# Designing a binder for the ribonuclease P protein

How can a small protein grip a surface where positively charged arginines and lysines surround hydrophobic side chains? It must balance charge pairing, nonpolar packing and hydrogen bonding. The target here is the protein component of ribonuclease P from Mycobacteriaceae.

Target sequence: MLPARYRMTRSAEFGATVSQGVRAAQPDLVVHTLRQTVDGEGPRIGLVVSKAVGNAVERHRVARRLRHVARALIDELEPADRVVIRALPGSRHAISARLEQELRTALNRALPKSEAAR

Starting minibinder: EEEELEYHEEEVELEDGEKRYYIIFRAEDDYAYVMVLGEDPADFLFFGVKGKNKEEVLKKARKRAIELIKEAQ

In silico complex, binder last:
């Protein structure tokens, strides 16, 4: 479960993240990230599970898995981070471990890296 | 009341039976964001729509999204 304080609920944040952020695609999900210059409350994670993924039951299951995976990664985000996760059709058949691997990979590609990375 | 991003999604069936999707995220009564999914949903177009009220915003969003979907044919 993803705590409510970390959930993106405002379309303006979503719009800024998708339009201005960095995109990273994986086989079963796409990530958009935007690190804002102004301190915000916590990181915020938005989730979109399109009808292209499946029926309502399938979409709910995918959404639940992605919230669980996102919670495992929340400590790797900065308070100014905004992340939108878009589920792709393949996510219907992806277990949580695969979604976690994909999300971690996408975040590593899209988020700014530490200067001390080496 | 769930604290999730609220959006409306529509399916558009093309002449060959292909199904395409667009998603409307209403920010205000006079403004919305629209995401038009490509044939590969990883691809997308994203834009804003402004109108004088909620009804006009949704009507403009729908019209433009369908135009873009059919242009990609």
């Amino acid at each position: 479960m993803l705590p409510a304080r970390y959930r993106m609920t405002r379309s303006a944040e979503f719009g800024a993240t998708v339009s201005q952020g960095v995109r990273a695609a994986q086989p079963d999900l796409v990530v958009h990230t935007l690190r804002q210059t102004v301190d915000g409350e916590g990181p915020r994670i938005g989730l979109v599970v399109s009808k292209a993924v499946g029926n309502a039951v399938e979409r709910h299951r995918v959404a639940r898995r992605l919230r669980h995976v996102a919670r495992a990664l929340i400590d790797e985000l900065e308070p100014a981070d905004r992340v939108v996760i878009r589920a792709l059709p393949g996510s219907r058949h992806a277990i949580s471990a695969r979604l976690e691997q994909e999300l971690r990979t996408a975040l590593n590609r899209a988020l700014p890296k530490s200067e001390a990375a080496r | 009341e769930e604290e999730e991003l609220e959006y409306h999604e529509e399916e558009v069936e093309l002449e060959d039976g292909e199904k395409r999707y667009y998603i409307i995220f209403r920010a205000e009564d006079d403004y919305a964001y629209v995401m038009v999914l490509g044939e590969d949903p990883a691809d997308f177009l994203f834009f804003g729509v402004k109108g004088k009220n909620k009804e006009e915003v949704l009507k403009k969003a729908r019209k433009r999204a369908i135009e873009l979907i059919k242009e990609a044919q």

All structures and binding effects are computed, not measured, and may be mistaken. Each candidate changes the binder and is compared with the reference, the best design so far.

## Alanine 27 to leucine, proline 41 to methionine, phenylalanine 46 to leucine

Q: Ala27, on strand 2, grazes target Ser11. Loop residue Pro41 contacts target Arg86 and Pro89, while Phe46, on strand 4, covers target Phe14, Gly15, Val18 and Ser19. Are these changes a predicted gain, a loss, or neutral?

A: A large predicted loss. Met41 adds target Ala52, but Leu46 leaves Phe14 and Gly15, and binder Tyr33 leaves Ser11 and Ala12. Thinner helix coverage may matter, though no single change can be blamed.

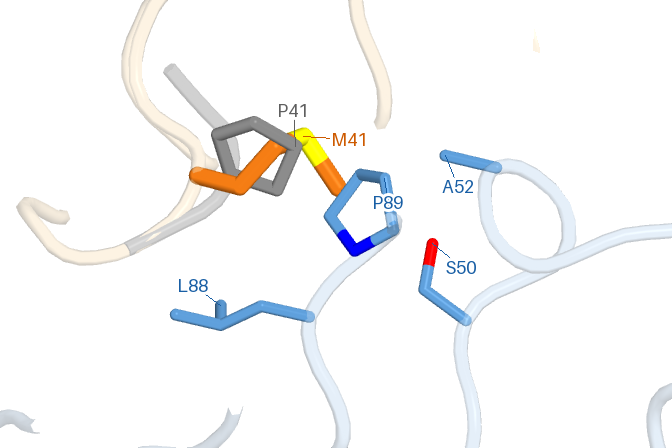
Proline 41 (gray) to methionine (orange), with target Ser50, Ala52, Leu88 and Pro89 (blue). Here and below, any dashes link polar atoms that lie close in one sampled model; the description keeps to bonds found in a majority of the models.

## Alanine 42 to valine

Q: Loop residue Ala42 packs against target Leu88, and its backbone hydrogen-bonds to target Arg23 and Arg86. True or false: valine changes predicted binding very little.

A: True, so the reference stays. Val42 keeps these contacts and adds target Val30. The backbone bonds, available to either residue, probably matter more.

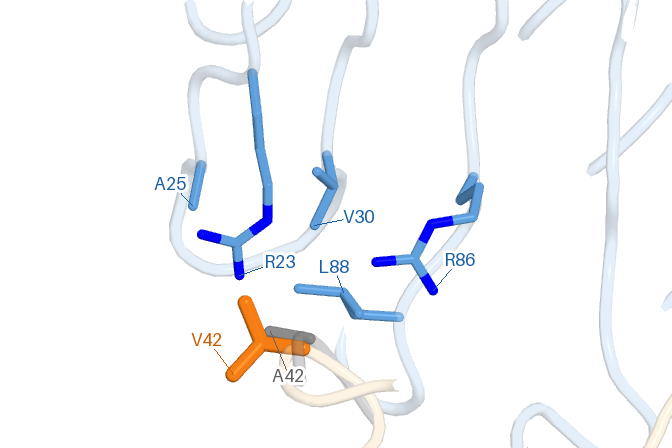
Alanine 42 to valine, with target Arg23, Val30, Arg86 and Leu88.

## Glutamate 28 to alanine

Q: Glu28, on strand 2, has no lasting target contact. How does alanine affect predicted affinity?

A: Predicted affinity decreases. Ala28 makes no contact either, and binder Tyr33 loses target Ala12. The contacts explain little, but removing negative charge may weaken long-range attraction to this basic target.

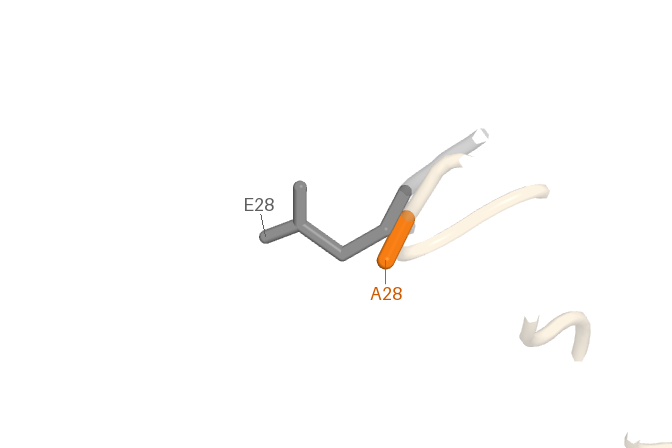
Glutamate 28 to alanine, with no target residue close enough to draw.

## Tyrosine 7 to glutamate

Q: Loop residue Tyr7 rests on target Val48 and hydrogen-bonds to the backbone of target Val49. Label the glutamate variant as gain, loss or neutral.

A: A large predicted loss. Glu7 keeps neither contact, and binder Glu9 and Arg26 each lose a hydrogen bond, though Glu9 gains a salt bridge to target Arg59. A carboxylate seems a poor substitute for a ring against valine.

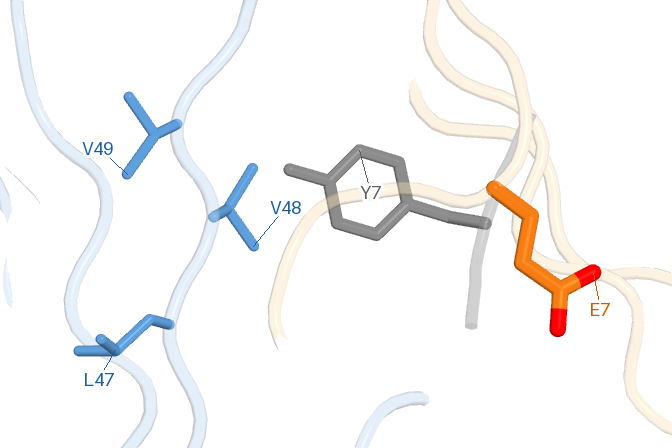
Tyrosine 7 to glutamate, with target Leu47, Val48 and Val49.

## Glutamate 9 to aspartate

Q: Glu9, on strand 1, packs against and hydrogen-bonds to target Ser50 and Lys51. True or false: aspartate barely alters predicted binding.

A: False; predicted binding improves, and this becomes the reference. Asp9 gives up the Ser50 hydrogen bond but keeps the rest, and binder Ile23 now packs on Ser50. The shorter side chain may allow a closer fit.

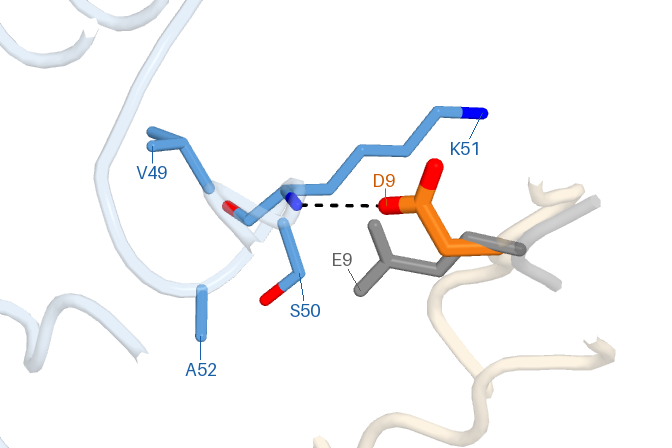
Glutamate 9 to aspartate, with target Val49, Ser50, Lys51 and Ala52.

## Aspartate 16 to asparagine, isoleucine 23 to leucine, glycine 38 to leucine

Q: Ile23, on strand 2, meets target Ser50; loop residues Asp16 and Gly38 lack steady target contacts. What do these changes do to predicted affinity?

A: Predicted affinity increases, and all three carry forward. Leu23 still meets Ser50, Asn16 and Leu38 stay off the interface, and binder Tyr33 regains target Ala12. The contacts do not reveal which change helps.

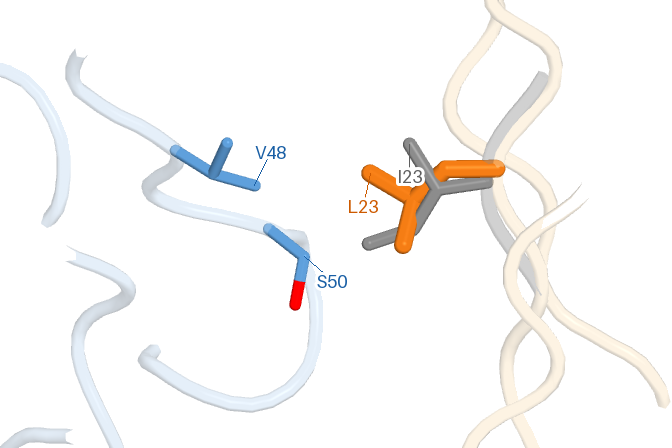
Isoleucine 23 to leucine, with target Val48 and Ser50.

## Tyrosine 7 to phenylalanine, aspartate 9 to glutamate, leucine 23 to isoleucine

Q: Tyr7 holds target Val48 and Val49, Asp9 holds target Ser50 and Lys51, and Leu23 touches Ser50. Gain, loss or neutral?

A: A large predicted loss. Phe7 disengages, Glu9 lacks one backbone bond to Lys51, and Ile23 only brushes the target. Tyrosine's hydroxyl may anchor its ring, but this candidate does not isolate that effect.

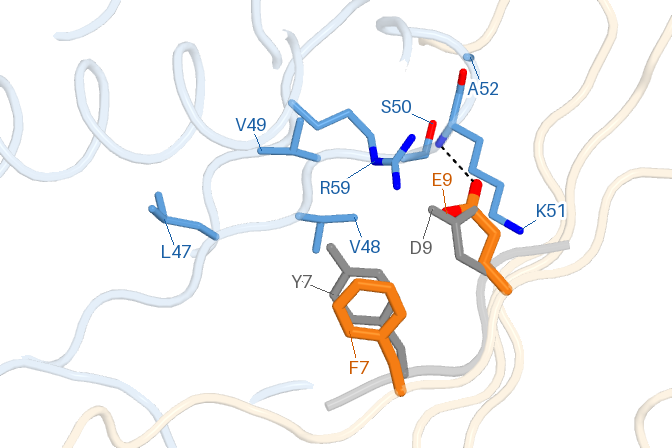
Tyrosine 7 to phenylalanine and aspartate 9 to glutamate, with target Val48, Val49, Ser50 and Lys51.

## Aspartate 9 to glutamate, arginine 26 to proline, leucine 37 to aspartate

Q: Asp9 grips target Ser50 and Lys51. The backbone of Arg26, on strand 2, bonds to target Ser11; Leu37, on strand 3, skims target Ser50, Ala52 and Arg86. True or false: these changes leave predicted binding similar.

A: False; predicted binding deteriorates sharply. Pro26 keeps its bond and Asp37 pairs with Arg86, but binder Ala42 loses its Arg86 bond and Glu9 loses one to Lys51. Proline may also strain the strand; the causes cannot be separated.

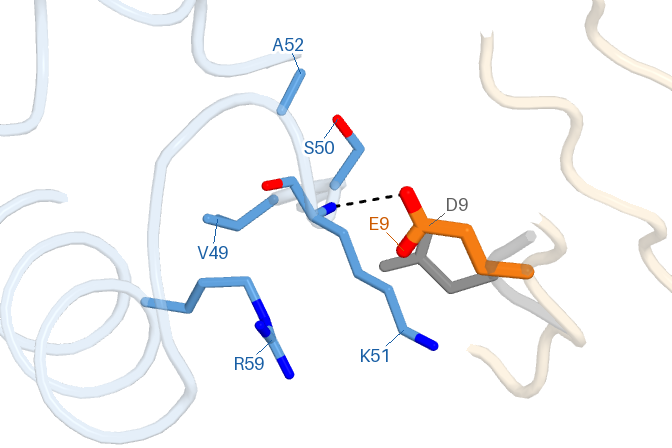
Aspartate 9 to glutamate, with target Ser50, Lys51 and Arg59.

## Leucine 5 to phenylalanine

Q: Loop residue Leu5 packs against target Phe14. Evaluate the effect of phenylalanine on predicted affinity.

A: Predicted affinity falls. Phe5 touches more of the target (Met8, Thr9, Phe14, Gly46 and Val48), but binder Glu4 loses its salt bridge to target Arg67. The bulkier ring may displace the loop.

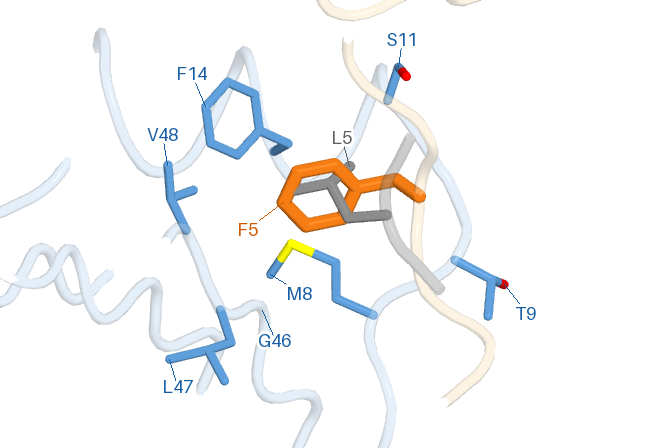
Leucine 5 to phenylalanine, with target Met8, Thr9, Phe14, Gly46 and Val48.

## Leucine 23 to lysine, arginine 26 to glutamine, alanine 27 to serine

Q: Along strand 2, Leu23 meets target Ser50, Arg26 bonds to target Ser11, and Ala27 grazes it. Label this candidate as gain, loss or neutral.

A: A large predicted loss. Lys23 lies against target Val48 and Ser50, Gln26 loses the backbone bond, and Ser27 makes only glancing contact. Positive charge beside valine and the missing bond are both plausible causes.

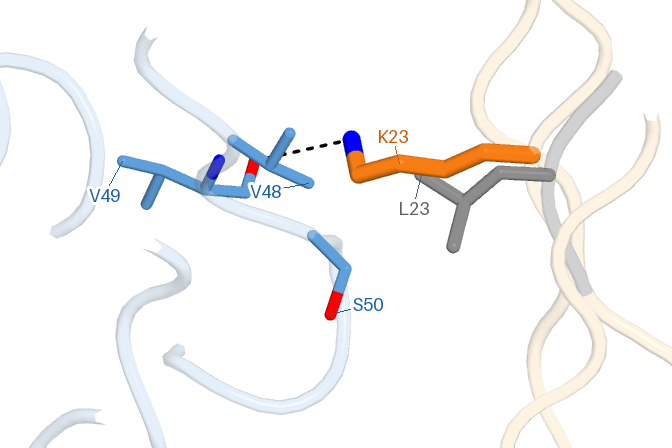
Leucine 23 to lysine, with target Val48, Val49 and Ser50.

## Aspartate 9 to glutamate

Q: Asp9 packs on target Ser50 and Lys51 and hydrogen-bonds to Lys51. True or false: glutamate alone makes little predicted difference.

A: False; predicted binding weakens. Glu9 gains a hydrogen bond to Ser50, but its backbone bond to Lys51 disappears, as does binder Leu23's packing on Ser50. Again, the shorter acid appears to fit better.

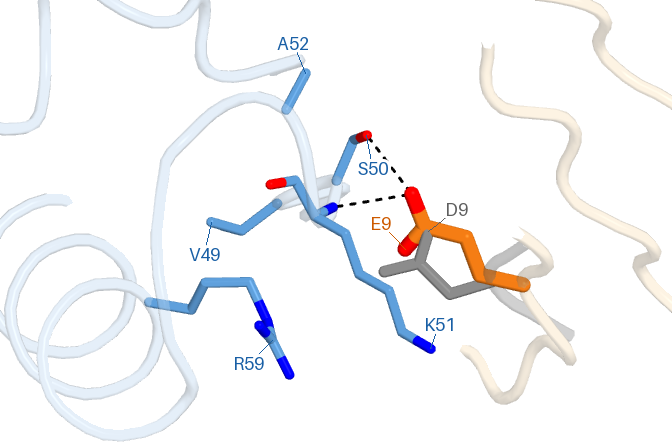
Aspartate 9 to glutamate, with target Val49, Ser50, Lys51 and Arg59.

## Glutamate 6 to threonine

Q: Loop residue Glu6 just reaches target Ser11. What does threonine do to predicted affinity?

A: No discernible effect is predicted, and the reference stays. Thr6 is equally peripheral, which probably explains the tolerance. A salt bridge appears between binder Asp43 and target Arg23 without evident benefit.

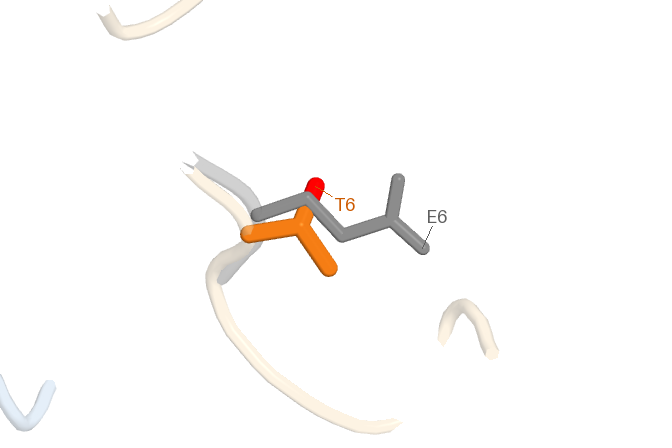
Glutamate 6 to threonine, with no target residue within drawing range.

## Tyrosine 21 to asparagine

Q: Tyr21, on strand 2, lies against target Lys51 and Ala52. Is asparagine a gain, a loss, or neutral?

A: A predicted loss. Asn21 hardly reaches either residue. A broad ring probably covers alanine and lysine's hydrocarbon stem better than a short amide can.

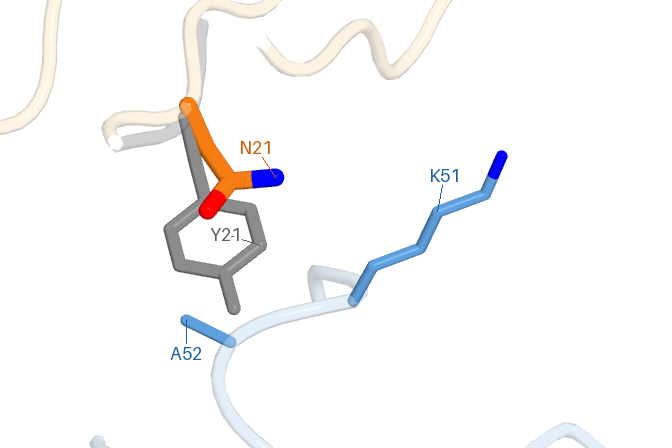
Tyrosine 21 to asparagine, with target Lys51 and Ala52.

## Glutamate 4 to aspartate

Q: Loop residue Glu4 forms salt bridges with target Arg7 and Arg67. True or false: aspartate changes predicted binding very little.

A: True, and Glu4 is retained. Asp4 makes both bridges, suggesting that flexible arginines accommodate either length of acid.

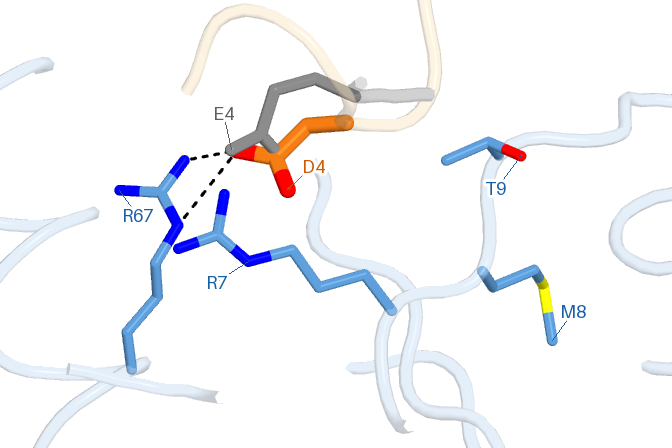
Glutamate 4 to aspartate, with target Arg7 and Arg67.

## Methionine 35 to glutamate

Q: Met35, on strand 3, packs against target Val18 and Arg86. How does glutamate affect predicted affinity?

A: Predicted affinity drops steeply. Glu35 forms a salt bridge with Arg86 but abandons Val18. The ion pair probably cannot repay the lost nonpolar packing and the cost of stripping water from a carboxylate.

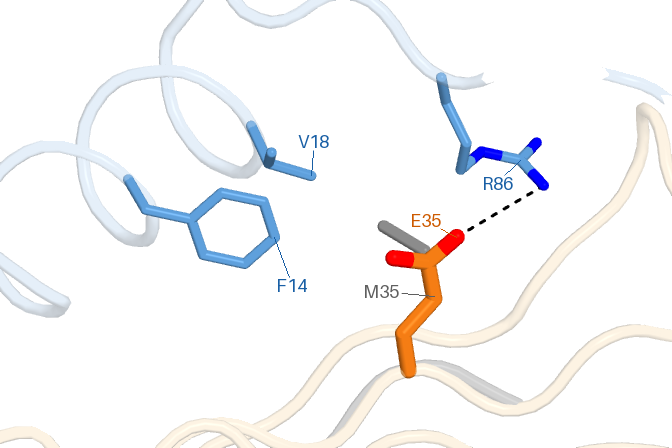
Methionine 35 to glutamate, with target Phe14, Val18 and Arg86.

## Arginine 26 to phenylalanine

Q: Arg26, on strand 2, hydrogen-bonds to target Ser11 through its backbone. Label the phenylalanine variant as gain, loss or neutral.

A: A predicted gain, giving a new reference. Phe26 keeps that bond and adds no contact, so the reason is uncertain. Phenylalanine may stabilize the strand. Charge removal might help too, although the proline and glutamine candidates, which carried other changes, also removed it and fared badly.

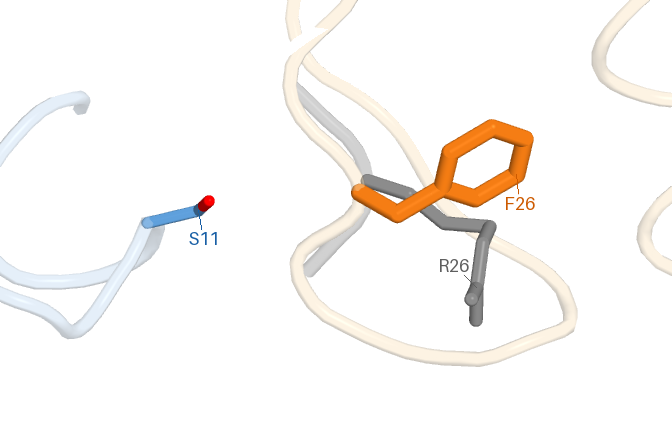
Arginine 26 to phenylalanine, with target Ser11.

## Phenylalanine 46 to methionine

Q: Phe46, on strand 4, covers target Phe14, Gly15, Val18 and Ser19. True or false: methionine leaves predicted binding about the same.

A: True, so Phe46 stays. Met46 loses only Phe14, which binder Met35 picks up, perhaps compensating. Unlike the earlier leucine, it still covers Gly15.

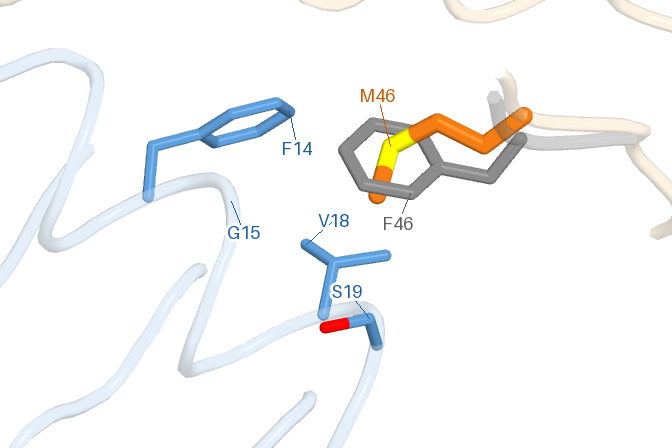
Phenylalanine 46 to methionine, with target Phe14, Gly15, Val18 and Ser19.

## The resulting design

The best design carries glutamate 9 to aspartate, aspartate 16 to asparagine, isoleucine 23 to leucine, arginine 26 to phenylalanine and glycine 38 to leucine. It is predicted to bind far better than the start, with a confidently modelled interface.

Final sequence: EEEELEYHDEEVELENGEKRYYLIFFAEDDYAYVMVLLEDPADFLFFGVKGKNKEEVLKKARKRAIELIKEAQ

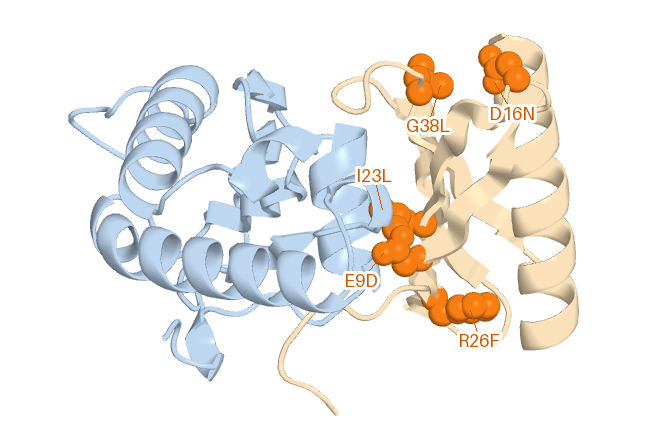
The final complex, with the target pale blue, the binder pale orange, and side chains that differ from the start as orange spheres.

## What this target wants

The predictions favor nonpolar cover for target Phe14, Gly15 and Val18, with methionine at binder position 35 and phenylalanine or methionine at 46. Binder Phe25, Tyr33 and Phe44 also line this face, though they were never varied.

Along target Val48 to Ala52, they favor tyrosines at binder positions 7 and 21 and aspartate at 9, with leucine at 23 supported only in combination. Elsewhere they favor either acid at 4 facing target Arg67, leucine at 5, glutamate at 28 and phenylalanine at 26. The best design also keeps backbone bonds from binder Phe26 to target Ser11, and from binder Pro41 and Ala42 to target Arg86.

They disfavor extra bulk at 5, extra length at 9, a short amide at 21, and acids at 7 or 35. Even on this basic target, a new salt bridge is not expected to make up for lost nonpolar packing.